# Side-chain changes in a nanobody designed against phosphoglycolate phosphatase

The target is phosphoglycolate phosphatase from Gemmataceae.

Target sequence: MPMSPVRAVFFDLGNTLVVSADRSWVPGAKAALADLRSRNLRLGVISNTGGRTREQLNPLLPADFDWAVFAPSLVILSGEVGYEKPSPEIFRRATDSSGVPAGECLFCTEDLIDTLVAQRVGMAAARVQPPPHADIGELVAALAAAGVLPQARPPEGTCPSGRA

Starting nanobody, numbered sequentially along the chain: QVQLQESGGGLVQAGGSLRLSCAASGSTFRINSMGWYRQAPGKQRELVAHSFRGGSTYYADSVKGRFTISRDNAKNTVYLQMNSLKPEDTAVYYCNAQVGRSSDFGPDYWGQGTQVTVSS

This is the structural model for those sequences.
Amino acid sequence: MPMSPVRAVFFDLGNTLVVSADRSWVPGAKAALADLRSRNLRLGVISNTGGRTREQLNPLLPADFDWAVFAPSLVILSGEVGYEKPSPEIFRRATDSSGVPAGECLFCTEDLIDTLVAQRVGMAAARVQPPPHADIGELVAALAAAGVLPQARPPEGTCPSGRA
Amino acid sequence: QVQLQESGGGLVQAGGSLRLSCAASGSTFRINSMGWYRQAPGKQRELVAHSFRGGSTYYADSVKGRFTISRDNAKNTVYLQMNSLKPEDTAVYYCNAQVGRSSDFGPDYWGQGTQVTVSS
């Protein structure tokens, strides 16, 4: 299925980046976020938070969780915006905040219904298996191999030739 | 769908101890975590301690080393052992349970609150 490389990638939190029951990272999630930051794209979150703001959510996240990994305007929490998945409005809020067309936004989650609704509002979507089988590194590798992600930036100190 | 009943609050002198209990009933199999918040007059409600289904715990810095959270999963009950109490610990303590879909940080359920008063 050919598509343009995405410019924004949104993650669900629970059982996608973090194990909801245990304040731990899903396997490969930290390394995958680091890989994605090396690419020309913005990272975000779309999460149902039971009325919580991001500050109120912190005690439920891994101790080394860092919101600064994500673009501030692309952290879309139901407790902050007043809409929740699977309502299409939360996905529209995310794509509107991204500053790019919905077709250049990707949503990654373990929840099938949420992927379908994201696609209905025009986003790309990718599904991971829920814990314990989830591996976000494998997901990112597959997306890169399929041409969904932009290329990683060259290491610092190597400059590509200029372009017009 | 989840009801929470707290007990164990009261008046205690500084340096003393109290043990709070919170029993959950209803759809308890959906609980992802249970814990305790507190609210002093004129202040925002703050998280004190939380126990997650996977066995990990969280403590606010102001209570570390003095408070211990524990669970009895057979009774769906969470306990907060509060030692070396200070007047600054005076607050209404609320039990909290978090439930939801497997991918959500779902809705909170709250107990009615129990008053803890620490006199100097």

All structures and binding outcomes here are computed predictions, not experimental measurements.

## 1. F105V

F105V replaces Phe105 in the binder's CDR3. Its ring packs against target Leu13, Gly14, Val18, Thr49, Leu57, Leu60 and Leu61, while its backbone hydrogen-bonds to the backbones of Asn48 and Gly50.

Grafting F105V onto the starting design loosens its predicted grip on the target. The variant has no reliable binding pose and is set aside. Valine is hydrophobic but probably too short to fill this largely nonpolar pocket.

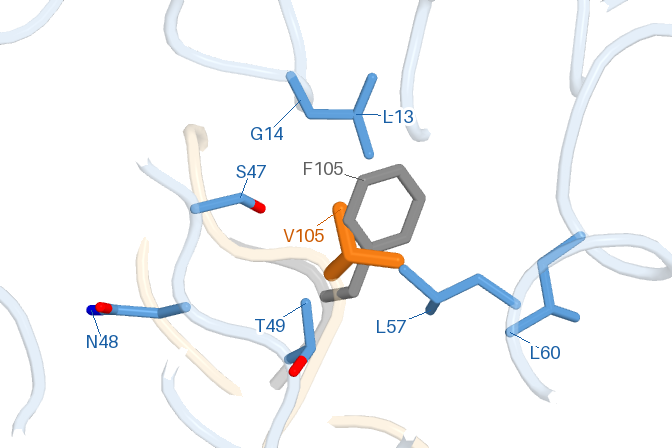
F105V, with the old side chain in gray, the new one in orange and target residues, including Leu13, Leu57 and Leu60, in blue. Here and below, any dashes link polar atoms that lie close in one sampled model; some don't hold up in repeat predictions, and the text doesn't count them.

## 2. G54S

G54S adds a side chain to Gly54 in CDR2, which forms a backbone-to-backbone hydrogen bond with target Ala21.

The predicted outcome for engagement of the target is a loss, and the change is dropped. The variant cannot be placed on the target with confidence. Glycine permits tight turns and close backbone approaches, either of which serine may hinder.

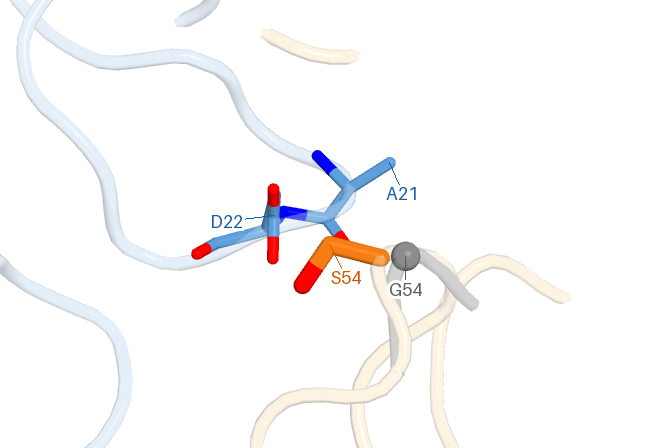
G54S laid onto the earlier design's pose, beside target Ala21 and Asp22.

## 3. S103T

S103T adds a methyl group to Ser103 in CDR3, which rests against target Glu110.

With this change, predicted binding improves, and the variant becomes the working design. Thr103 packs against both Glu110 and Asp111, and its backbone hydrogen-bonds to Glu110. Binder Asp104 trades its hydrogen bond with the target's Asn48 side chain for bonds to Ser47 and the Asn48 backbone, while binder Phe105 reaches target Ser20. The gain may come from this local reseating of the loop.

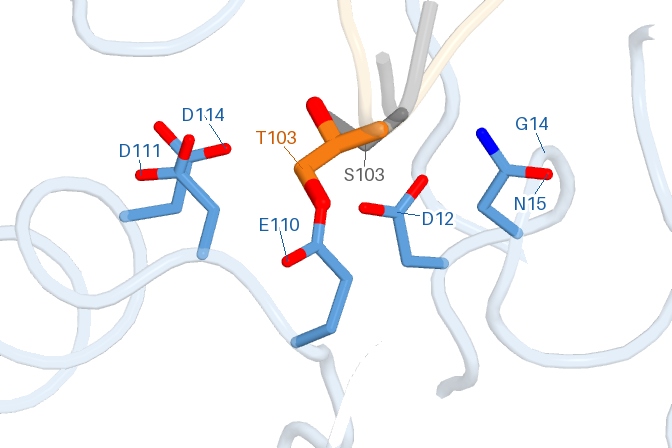
S103T near target Asp12, Glu110 and Asp111.

## 4. F105W

F105W enlarges the CDR3 ring that now lies against target Leu13, Gly14, Ser20, Thr49, Leu57, Leu60 and Leu61.

Relative to the working design, F105W makes the predicted interaction stronger, and it is carried forward. Trp105 keeps these contacts and the backbone bonds to Asn48 and Gly50, and also reaches Val18. Nearby, binder Arg101 gains a salt bridge to target Glu84. Binder Ser102 and Thr103 give up hydrogen bonds to target Asn15 and Glu110, bonding instead to Asp111 and Asp12, respectively. Together with the valine result, this suggests that the pocket favors a large aromatic side chain.

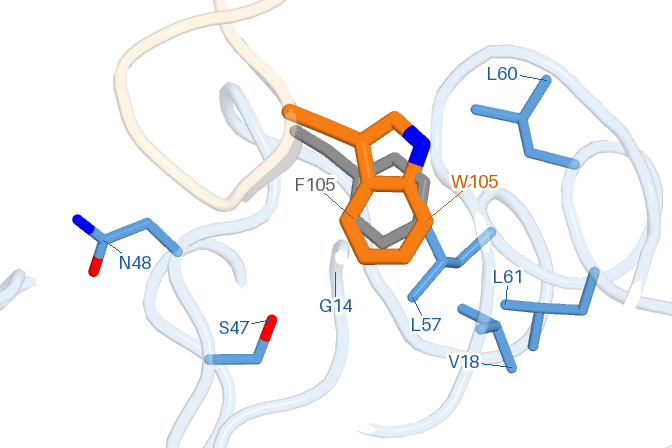
F105W among target Val18, Leu57, Leu60 and Leu61.

## 5. N32L

N32L replaces the polar amide of Asn32 in CDR1, which sits against target Ser20 and Ala21, with a hydrocarbon side chain of similar size.

The variant's predicted affinity comes out far behind the working design's, so asparagine stays. Leu32 touches the same target residues, and the backbone of binder Gly106 gains a hydrogen bond to target Arg52. These contacts do not explain the loss. The amide may help shape the binder's own loops.

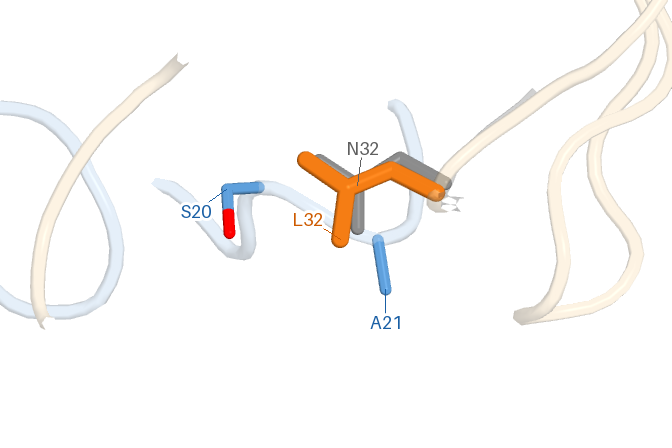
N32L beside target Ser20 and Ala21.

## 6. Y58N

Y58N removes the aromatic ring of Tyr58 in CDR2, which packs against target Arg23 and Pro59.

Introducing Y58N loosens the modelled grip on the target, and the change is not kept. Asn58 still touches Arg23 but replaces the packing on Pro59 with a hydrogen bond to its backbone. Binder Ser56 loses contact with Arg23, while Gly106 again bonds to target Arg52. The new polar contacts probably cannot make up for a broad ring lying against proline.

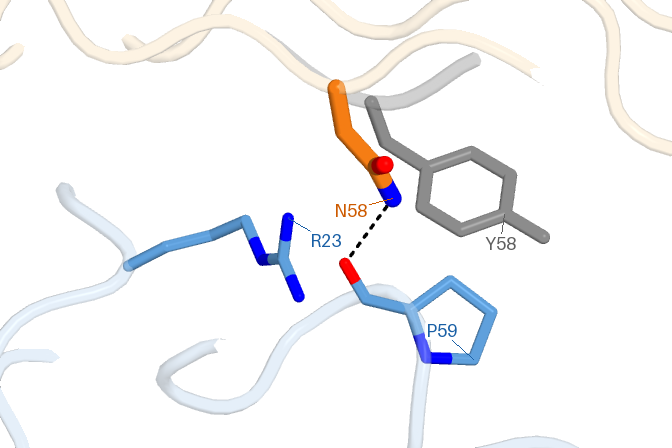
Y58N next to target Arg23 and Pro59.

## 7. N32R

N32R puts a long, positively charged side chain in CDR1 where Asn32 meets target Ser20 and Ala21.

The computed outcome for target engagement is a large loss, and the working design stands. No dependable pose emerges. Arginine may crowd the site, but the much smaller leucine also fares badly, suggesting that asparagine's compact shape and polarity both matter.

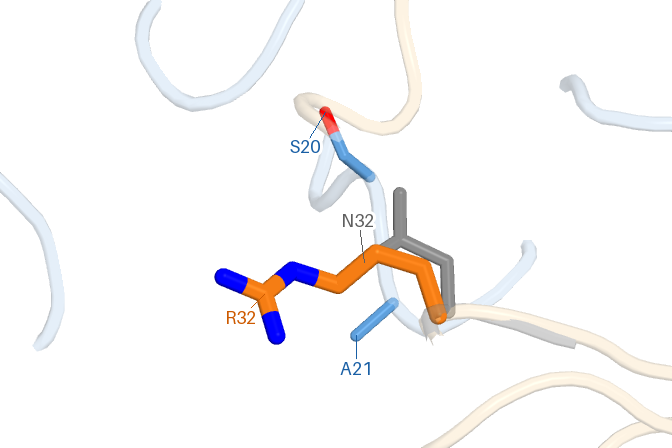
N32R laid onto the earlier design's pose, near target Ser20 and Ala21.

## 8. F52A

F52A trims Phe52 in the binder's CDR2 to a methyl group. The original ring contacts target Ala21, Asp22, Arg23 and Leu60.

Here, predicted binding worsens sharply, and the change is discarded. The variant has no well-defined position on the target. The ring spans the target's Ala21 loop and the helix bearing Leu60, so removing it probably leaves a gap between them.

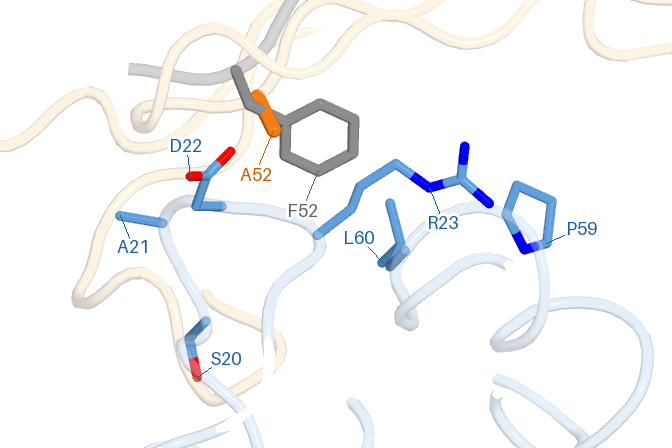
F52A laid onto the earlier design's pose, with target Ala21, Asp22, Arg23 and Leu60.

## 9. F52L

F52L substitutes a branched aliphatic side chain for the same CDR2 ring, which lies against target Ala21, Asp22, Arg23 and Leu60.

Relative to the working design, F52L makes the predicted interaction much weaker, so phenylalanine remains. Again, no reliable complex is obtained. As neither alanine nor leucine serves, the site seems to need the breadth of a flat ring as well as hydrophobicity.

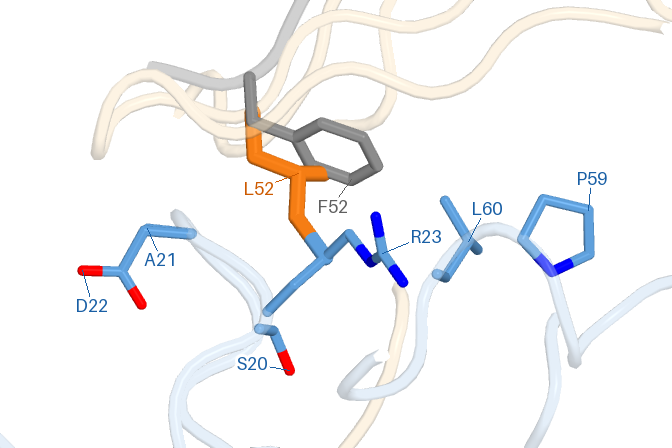
F52L near target Ala21, Asp22, Arg23 and Leu60.

## 10. N32L and T103S

This trial combines N32L in CDR1 with T103S in CDR3. Asn32 touches target Ser20 and Ala21, while Thr103 hydrogen-bonds to target Asp12 and packs against Glu110 and Asp111.

The pair's predicted affinity comes out behind the working design's, and it is not adopted. Leu32 keeps asparagine's contacts, and the bond from binder Gly106 to target Arg52 reappears. Ser103 loses the packing on Asp111 but hydrogen-bonds to both Asp12 and Glu110. The loss is smaller than with N32L alone, suggesting that leucine causes it and serine may offset part of it.

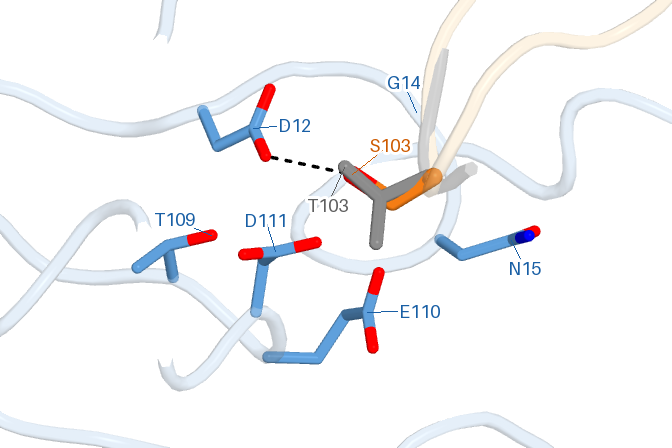
T103S near target Asp12, Glu110 and Asp111.

## 11. Y58N and D104N

Y58N in CDR2 is paired with D104N in CDR3. Tyr58 packs against target Arg23 and Pro59. Asp104 forms a salt bridge with target Lys85, hydrogen-bonds to Ser47 and the backbones of Gly14 and Asn48, and packs against Asn48. It also lies close to the like charge of Asp12.

Grafting both changes onto the working design loosens its predicted grip, and neither is retained. Asn58 hydrogen-bonds to Arg23 and the Pro59 backbone, and binder Gly106 bonds to target Arg52. Asn104 removes the like-charge pairing but keeps only the Ser47 bond and the Asn48 packing. Because Y58N is unfavorable by itself, the effect of D104N remains uncertain.

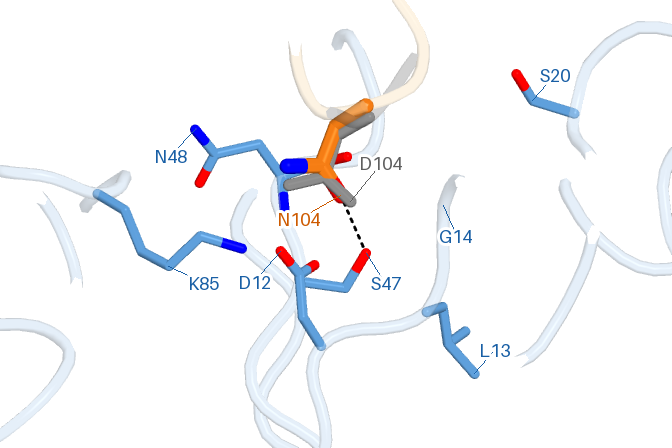
D104N among target Asp12, Gly14, Ser47, Asn48 and Lys85.

## 12. S102G and T103S

S102G and T103S shrink adjacent CDR3 residues. Ser102 hydrogen-bonds to target Asp111, while Thr103 bonds to Asp12 and packs against Glu110 and Asp111.

The predicted outcome for engagement is an improvement, and the pair enters the working design. Gly102 only grazes target Asn15 and Glu110. Ser103 hydrogen-bonds to Asp12 and Glu110 and packs against the latter. A more flexible loop may settle better into this acidic patch, although neither change is tested alone and the credit belongs to the pair.

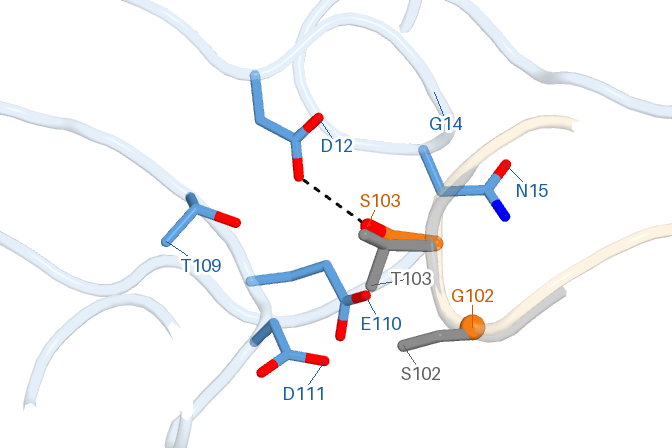
S102G and T103S near target Asp12, Asn15, Glu110 and Asp111.

## 13. S103P

S103P removes the CDR3 hydroxyl with which Ser103 hydrogen-bonds to target Asp12 and Glu110.

With proline in place, predicted binding holds about level, and the working design keeps serine. Pro103 loses those bonds but packs against Glu110 and Asp111, and its backbone hydrogen-bonds to target Ser20. These contacts may compensate, so the hydroxyl appears dispensable.

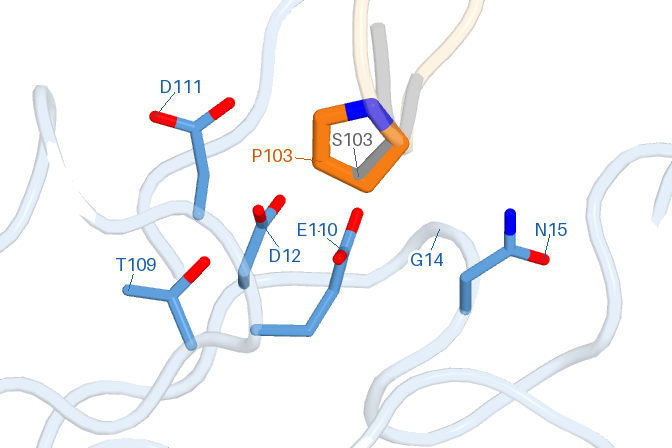
S103P beside target Asp12, Glu110 and Asp111.

## 14. R101Y

R101Y replaces Arg101 in CDR3, which forms a salt bridge with target Glu84, with an uncharged aromatic residue.

Relative to the working design, the predicted interaction is neither clearly stronger nor weaker, and arginine stays. Tyr101 gives up the salt bridge and rests against target Asn48. Either the ion pair contributes little or the new packing roughly replaces it.

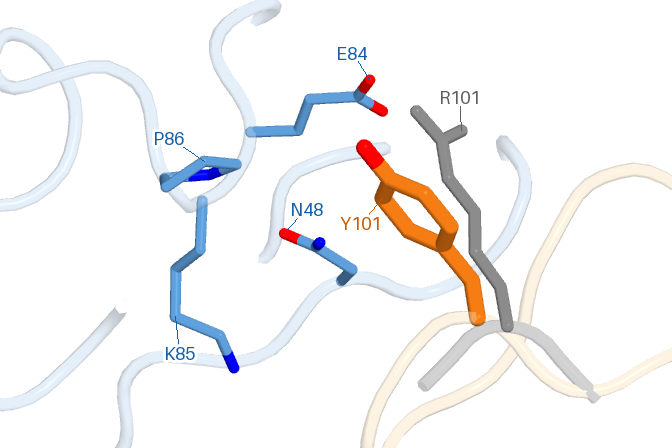
R101Y near target Asn48, Glu84 and Lys85.

## 15. N32L and R101Y

N32L in CDR1 is combined with R101Y in CDR3. Asn32 touches target Ser20 and Ala21, and Arg101 pairs with target Glu84.

The variant's computed affinity comes out behind the working design's, and both changes are dropped. Leu32 still meets Ser20 and Ala21, while Tyr101 makes no persistent target contact. Since R101Y alone is about neutral and every variant containing N32L falls behind, leucine is the likelier cause.

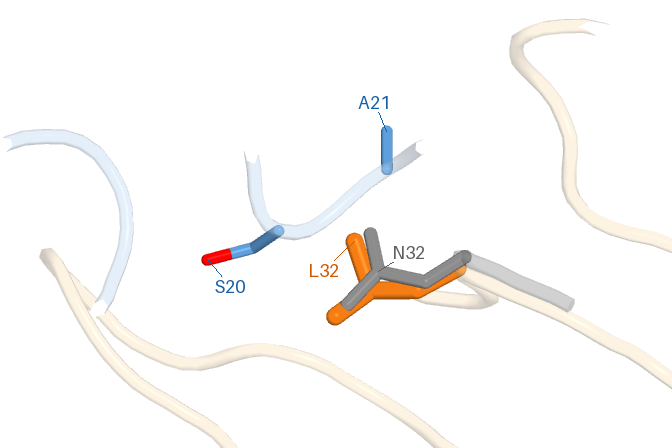
N32L beside target Ser20 and Ala21.

## What the predictions favor

The best design comes from trial 12. It differs from the start by S102G and F105W, with position 103 returned to serine. Its predicted binding is far better than the starting design's, and its interface is modelled with confidence.

Final sequence: QVQLQESGGGLVQAGGSLRLSCAASGSTFRINSMGWYRQAPGKQRELVAHSFRGGSTYYADSVKGRFTISRDNAKNTVYLQMNSLKPEDTAVYYCNAQVGRGSDWGPDYWGQGTQVTVSS

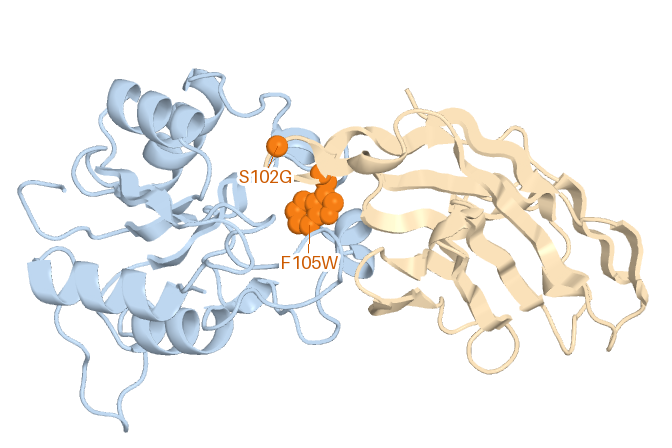
The final complex, with the target in pale blue, the binder in pale orange and the side chains that differ from the start as orange spheres.

The predictions favor an interface built on aromatic packing. Binder position 105 needs a large ring for the pocket lined by target Leu13, Val18, Leu57, Leu60 and Leu61, with tryptophan ahead of phenylalanine and valine behind both. Binder Phe52 and Tyr58 cover the adjoining surface around target Arg23, Pro59 and Leu60, and each smaller replacement tried weakens predicted binding.

Beside target Ser20 and Ala21, the predictions favor compact binder residues: asparagine at 32 and glycine at 54. Leucine or arginine at 32 and serine at 54 are best avoided.

The binder residues facing the target's acidic patch are more tolerant. Glycine at 102 with serine at 103 is favored, proline at 103 does about as well, and position 101 accepts arginine or tyrosine. Asp104 is worth retaining for its modelled hydrogen bonds and salt bridge to target Lys85, although its contribution is not isolated. Across these trials, a new hydrogen bond does not by itself signal better predicted binding, particularly when it comes at the cost of aromatic packing.